# Shaping a Minibinder for Phosphoglucosamine Mutase

A tyrosine on a helix, a short way along the chain from a proline-rich loop, marked the binding site on the target, a phosphoglucosamine mutase from Gammaproteobacteria. The binder was a 63-residue minibinder with two helices. Every structure and every effect on binding described here came from computation, and none from experiment.

Target sequence: MSNRKYFGTDGIRGRVGDAPITPEFVLKLGWAAGKVLARHGSRKIIIGKDTRISGYMLESALEAGLAAAGLSASFTGPMPTPAIAYLTRAFRAEAGIVISASHNPFYDNGIKFFSIEGTKLPDDVEEAIEAEMEKELTCVDSAELGKASRIVDAAGALH

Starting binder: SKKEEEKEKMEEEIEKMLKKYFELLKRIEKDDDDEELEEKFEEWYEELYEAFKEYEEFIEEMR

Predicted starting complex, target first:
Amino acid sequence: MSNRKYFGTDGIRGRVGDAPITPEFVLKLGWAAGKVLARHGSRKIIIGKDTRISGYMLESALEAGLAAAGLSASFTGPMPTPAIAYLTRAFRAEAGIVISASHNPFYDNGIKFFSIEGTKLPDDVEEAIEAEMEKELTCVDSAELGKASRIVDAAGALH
Amino acid sequence: SKKEEEKEKMEEEIEKMLKKYFELLKRIEKDDDDEELEEKFEEWYEELYEAFKEYEEFIEEMR
Repeated sequence: MSNRKYFGTDGIRGRVGDAPITPEFVLKLGWAAGKVLARHGSRKIIIGKDTRISGYMLESALEAGLAAAGLSASFTGPMPTPAIAYLTRAFRAEAGIVISASHNPFYDNGIKFFSIEGTKLPDDVEEAIEAEMEKELTCVDSAELGKASRIVDAAGALH
Repeated sequence: SKKEEEKEKMEEEIEKMLKKYFELLKRIEKDDDDEELEEKFEEWYEELYEAFKEYEEFIEEMR
């Protein structure tokens, strides 16, 4: 079994405002994930969230980190977790991310990643992301910043 | 194959649901104080969740 500091079976979960579910941590996580995923030649991932109000804050933090790493993302807005898994596979996105903590109290939230197959990330990818989180955040040149887009219909989403 | 055709039909159905869902999101963004629309959104969110759960179960059984 791998030694994971943050990733568990259901991603990374906790009470909003307490480590690890803080805006600073999520920004760093987005940056680290962006660095790792960009190495695979991917330029795009899909991000959704559930309906919790904390999702807006965490989504913004995640977006900033991904952009700093140079990885582009498409944001669906509120979208059920299994739908994000499906869209990740259907789009052939490098990864999917959902900001959700299903069945947890409203004051919790979490971050869960999906592979291009719509399943849990491979262990070595999760380990690489955690290793990247130990490094100092660096921002790519402004011309290389990751771009955020919004998915606004299913037809556009499935191309 | 027969199972591949059924998969495609399920995919068409969930894609139609996604289309309606994105249209609902656009309406909410345009008229952000429509309380009836917000209730409809939560109902559709749950319906979408269940539909994709059923699809996942079908994919798991497909072999």

Each mutant was built from the best design so far, called the working design, and compared with it. Mutations always refer to the binder.

## 1. E54A

Glu54, on the binder's second helix, had no lasting contact with the target. When E54A was put into the binder, predicted affinity held, and the starting sequence remained the working design. Alanine made no lasting contact either, so the lost charge probably lay too far from the interface to matter.

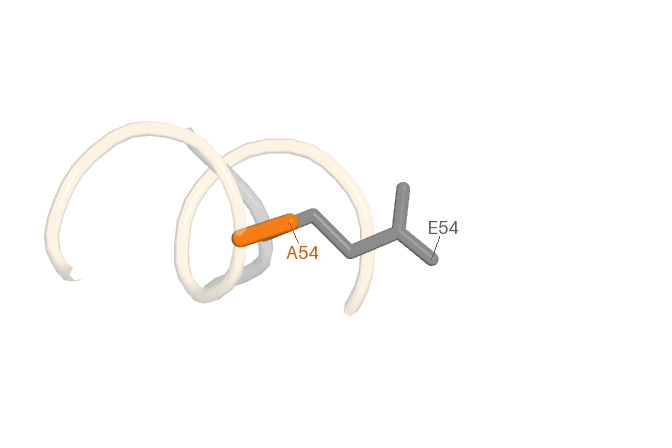
E54A, with the old side chain gray and the new one orange; target residues, blue in the close-ups, were too distant to be drawn here. Throughout, dashed lines are the polar contacts of just the one model drawn; the description keeps to bonds found in a majority of the models.

## 2. E56Q

Glu56, also on the second helix, rested against the target's Pro82. Relative to the working design, E56Q did not appreciably alter the predicted association and was not kept. Glutamine only grazed the target's Pro82 and Ala85, suggesting that neither the charge nor the closer contact contributed much.

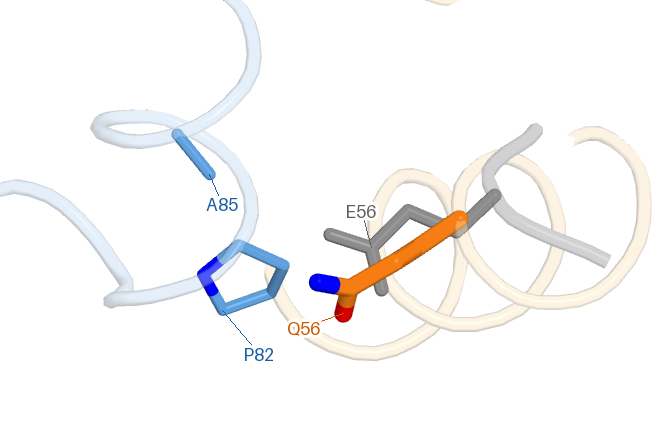
E56Q with target residues Pro82 and Ala85.

## 3. F41R and L48I

On the second helix, Phe41 lay against the target's Thr51 and Pro78, and Leu48 against its Pro80. Together, F41R and L48I seemed favorable to predicted binding, and this mutant became the working design.

Arg41 retained only Pro78, while Ile48 stayed on Pro80. Elsewhere, the binder's Ile14 lost the target's Tyr86, and its Tyr45 lost Thr51. These losses did not explain the gain, and neither mutation could be credited alone.

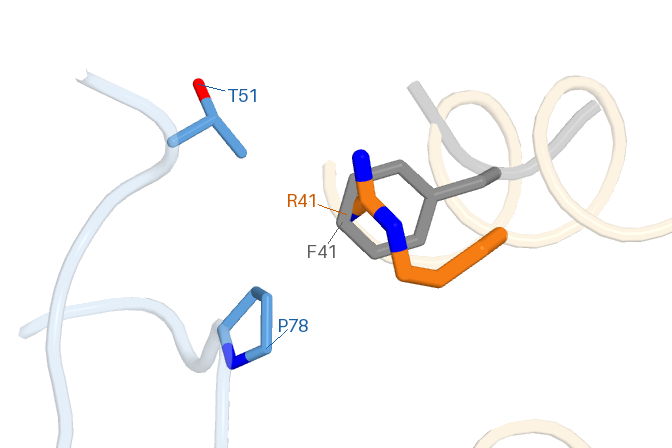
F41R with target residues Thr51 and Pro78.

## 4. E15N

Glu15, on the first helix, touched the target's Leu158 but no longer made its original hydrogen bond to Tyr86. The effect of E15N on predicted binding, judged against the working design, was an improvement, and it was carried forward.

Asn15 hydrogen-bonded to Tyr86 while keeping Leu158. The binder's Ile14 regained Tyr86 and its Lys19 bonded to the Leu158 backbone, although its Tyr45 lost the target's Asp50. A short, neutral amide probably suited this partly nonpolar spot better than a longer, charged side chain, which is costly to strip of water.

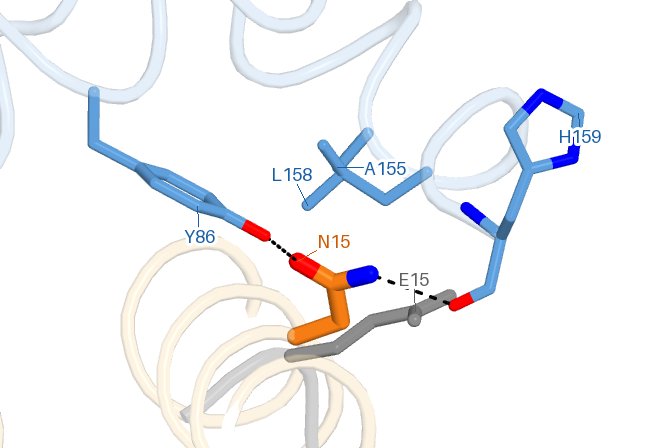
E15N with target residues Tyr86, Ala155, Leu158 and His159.

## 5. Y49F

Tyr49, on the second helix, covered the target's Pro80 and Pro82. Binding was modelled for Y49F, which neither helped nor hurt, so the working design stood. Phenylalanine reached the same prolines, and the tyrosine hydroxyl appeared dispensable.

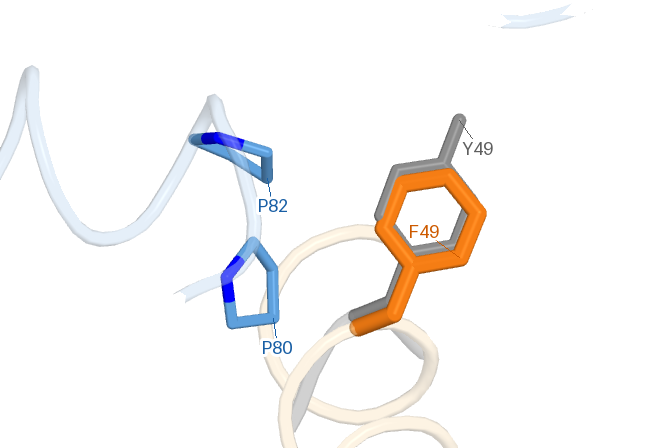
Y49F with target residues Pro80 and Pro82.

## 6. N15Y and F22M

Asn15 bonded to the target's Tyr86 and touched Leu158. Further along the first helix, Phe22 nestled among the target's Thr76, Met79, Ile151, Val152 and Ala155. With N15Y and F22M in the binder, predicted affinity fell sharply, and the pair was discarded.

Tyr15 kept Leu158 but lacked the hydrogen bond, and Met22 settled against Met79, Leu87 and Ala154. The binder's Ile14 also lost Tyr86, and its Leu18 lost Met79 and Leu158. A bulky ring at 15 may have disturbed the fit, or a flexible methionine may have filled the hydrophobic patch poorly; this mutant could not separate the two.

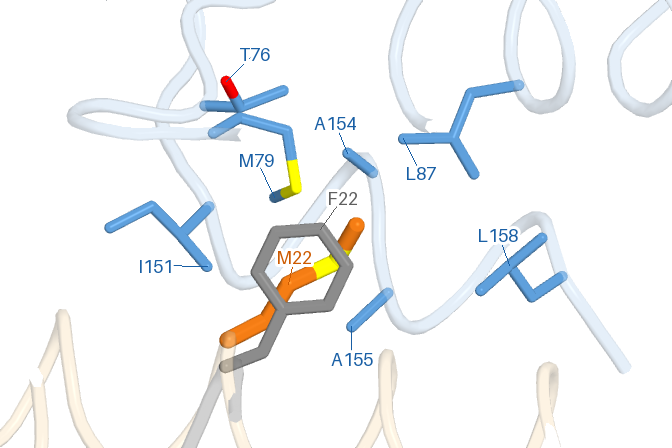
F22M with target residues including Thr76, Met79, Leu87, Ile151 and Ala154.

## 7. E11R

Glu11, early in the first helix, only brushed the target's Tyr86 and Arg89. Compared with the working design, E11R left the predicted association about the same and was not adopted.

Arg11 leaned on Tyr86 and hydrogen-bonded to the backbone of the target's His159, and the binder's Phe22 picked up Leu87. However, the binder's Tyr55 lost both its contact with Tyr86 and its hydrogen bond to Arg89. The gains and losses plausibly cancelled.

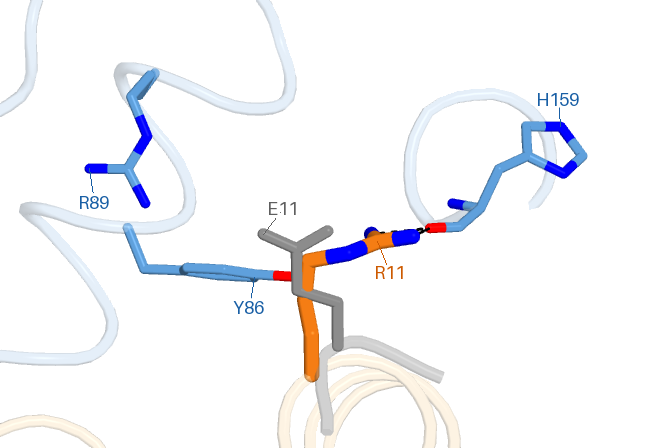
E11R with target residues Tyr86, Arg89 and His159.

## 8. E29D and Y45A

Glu29, on the first helix, was by now only loosely in touch with the target's Arg150. Tyr45, on the second, spanned the target's Pro78, Met79 and Pro80. In the working design, E29D with Y45A appeared unfavorable to predicted binding, and neither was retained.

Asp29 skimmed Arg150 and Ile151, while Ala45 reached only Pro80. The binder's Leu18 lost Met79 and its Tyr49 lost Pro80, though Phe22 gained Leu87. Removing a broad ring from the loop was the likelier cause, but this pair alone could not establish that.

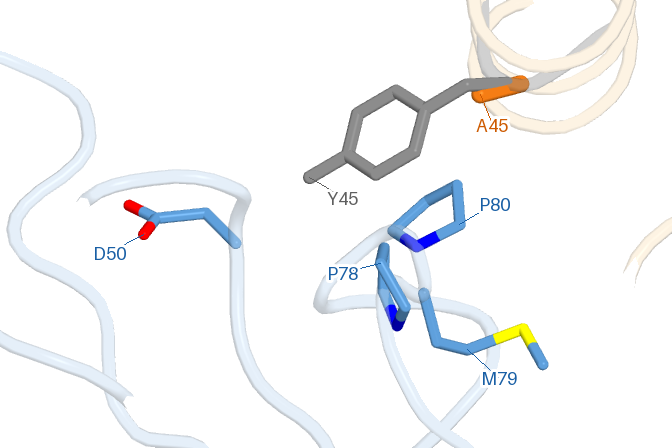
Y45A with target residues Asp50, Pro78, Met79 and Pro80.

## 9. K19R

Lys19, on the first helix, lay along the target's Leu158 and hydrogen-bonded to its backbone. The computed effect of K19R on binding was neutral, leaving the working design unchanged. Arginine touched the target's Ala155 and His159 instead, while the binder's Asn15 took up a bond to the Leu158 backbone. That substitute bond may have offset the loss.

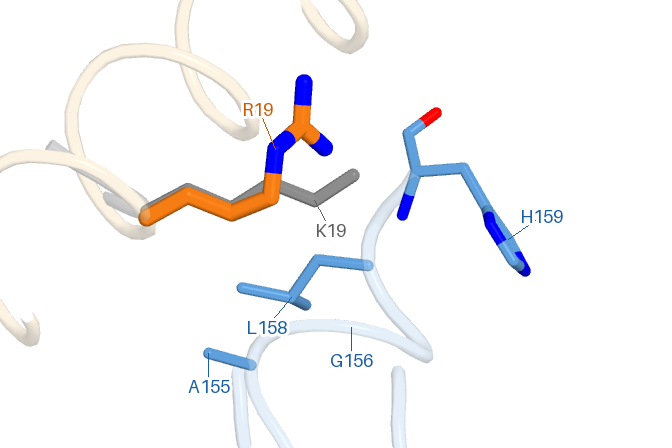
K19R with target residues Ala155, Gly156, Leu158 and His159.

## 10. R41W

Arg41 rested against the target's Pro78. Binding was modelled for R41W, which hurt it badly, so arginine stayed.

Tryptophan touched the target's Thr51 and Pro78, as the original phenylalanine had, and the contacts alone did not explain the drop. A large, rigid ring may have been hard to accommodate here, where flexible arginine could bend toward water.

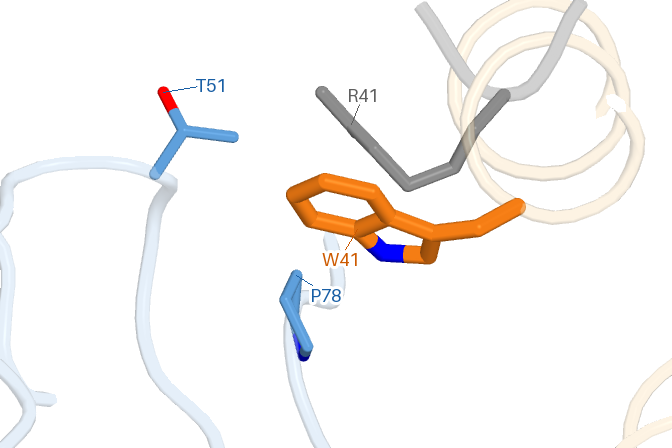
R41W with target residues Thr51 and Pro78.

## 11. E29D

Glu29 made only glancing contact with the target's Arg150. When E29D went into the binder by itself, predicted affinity held, and the mutation was not kept.

Aspartate formed a salt bridge with Arg150, perhaps of little net value because water competes for charged groups. This result also pointed to Y45A as the main source of the loss in mutant 8.

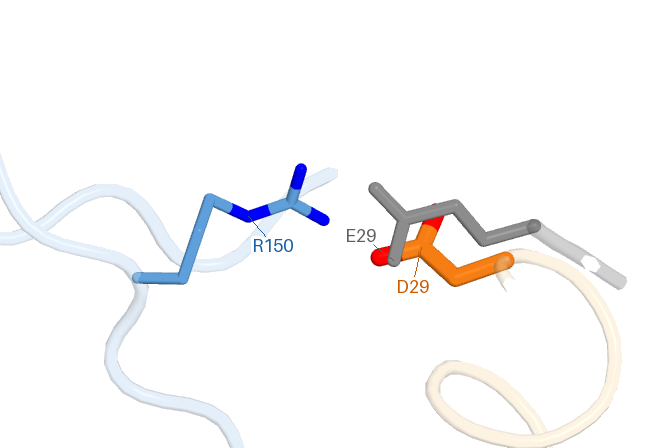
E29D with target residue Arg150.

## 12. F52A

Phe52, on the second helix, pressed against the target's Pro82, Ala83 and Tyr86. Relative to the working design, F52A strengthened the predicted association, and the mutant took its place.

Alanine still touched Pro82 and Ala83 but no longer Tyr86, which gained a hydrogen bond from the backbone of the binder's Glu11. Meanwhile, the binder's Lys19 lost its bond to the Leu158 backbone, and its Lys7 came near the like-charged target Arg89. The phenyl ring may have crowded Tyr86, so that removing it allowed a better fit despite these costs.

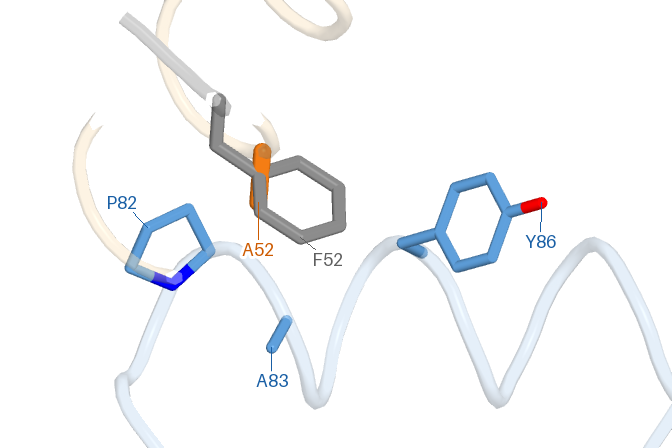
F52A with target residues Pro82, Ala83 and Tyr86.

## 13. Y45K

Tyr45 stretched across the target's Pro78, Met79 and Pro80. Placed in the working design, Y45K seemed highly unfavorable to predicted binding and was rejected.

Like alanine before it, lysine reached only Pro80. Both results suggested that this nonpolar stretch needed a broad ring to cover it. Lysine's charge, near the target's Lys49, may have added a further penalty.

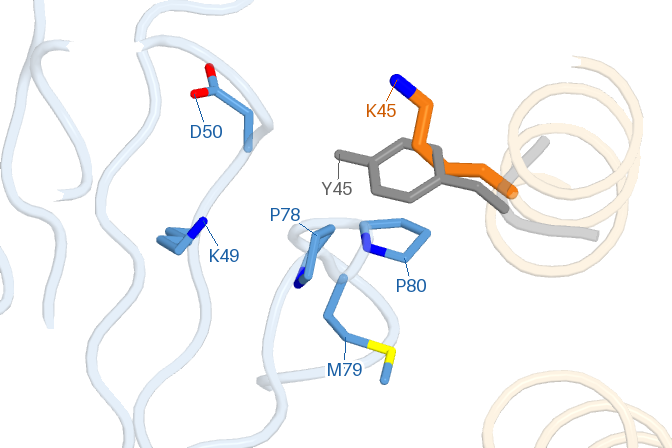
Y45K with target residues Lys49, Asp50, Pro78, Met79 and Pro80.

## 14. Y21M and I59W

Tyr21, on the first helix, lay against the target's Pro78 and Met79 and hydrogen-bonded to the Pro78 backbone. Ile59, late in the second helix, touched the target's Arg89. The effect of Y21M with I59W on predicted binding was a large reduction, and the working design stood.

Met21 hardly reached the loop and had no hydroxyl to offer it, while Trp59 stayed against Arg89. The binder's Glu11 lost its backbone bond to Tyr86, and its Lys7 moved away from Arg89. Losing Tyr21 was a plausible cause, but the bulk of Trp59 could not be excluded.

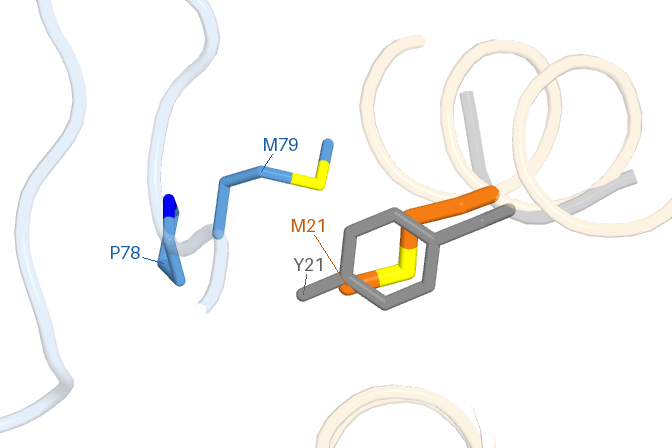
Y21M with target residues Pro78 and Met79.

## 15. Y49D

Tyr49 still covered the target's Pro80 and Pro82. Binding was computed for Y49D, which neither helped nor hurt and was not carried forward. Aspartate kept Pro80, and the binder's Lys53 came into contact with Pro82. Since phenylalanine had also been tolerated, position 49 probably lay at a forgiving rim of the interface.

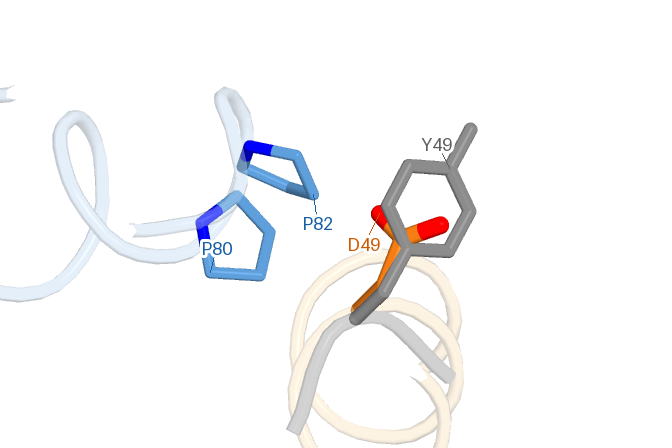
Y49D with target residues Pro80 and Pro82.

## 16. I14L

Ile14, on the first helix, sat against the target's Tyr86. With I14L in the binder, predicted affinity stayed about level, and isoleucine was retained. Leucine also met Tyr86, although the backbone bond from the binder's Glu11 to that residue disappeared. Either aliphatic shape apparently served.

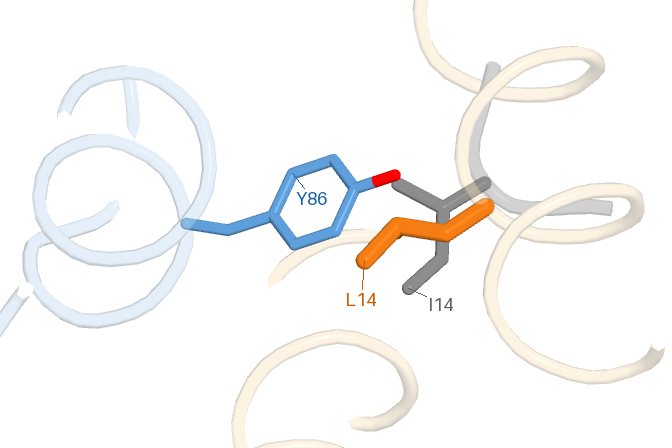
I14L with target residue Tyr86.

## What the target wanted from a binder

The best design was mutant 12, carrying E15N, F41R, L48I and F52A. It was predicted to bind far better than the starting design, and its interface was modelled with confidence.

Final binder: SKKEEEKEKMEEEINKMLKKYFELLKRIEKDDDDEELEEKREEWYEEIYEAAKEYEEFIEEMR

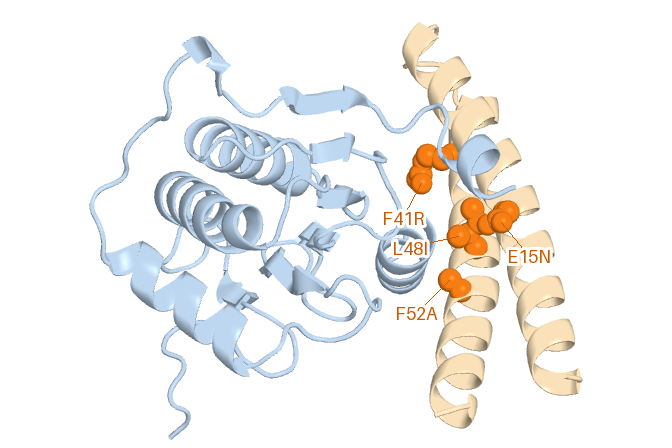
The final complex, with the target pale blue, the binder pale orange and the side chains that differ from the start shown as orange spheres.

The predictions favored aromatic cover for the target's Pro78–Met79–Pro80 loop, most clearly from the binder's Tyr45. They also favored keeping Tyr21, bonded to the loop's backbone, and Phe22, in the hydrophobic patch around Met79 and Ile151, though these two were changed only in paired mutations. Arg41 and Ile48, which arrived together, flanked the same loop, and Leu18 linked Met79 to Tyr86 and Leu87.

Around the target's Tyr86, the predictions favored modest side chains on the binder: a neutral, hydrogen-bonding asparagine at 15, isoleucine or leucine at 14, and alanine rather than phenylalanine at 52. Binder positions 11, 19, 29, 49, 54 and 56 tolerated the substitutions tried, and an added salt bridge or hydrogen bond there brought no clear predicted gain. The changes to avoid were a small or positively charged residue at 45, tryptophan at 41, and the pairs N15Y with F22M and Y21M with I59W.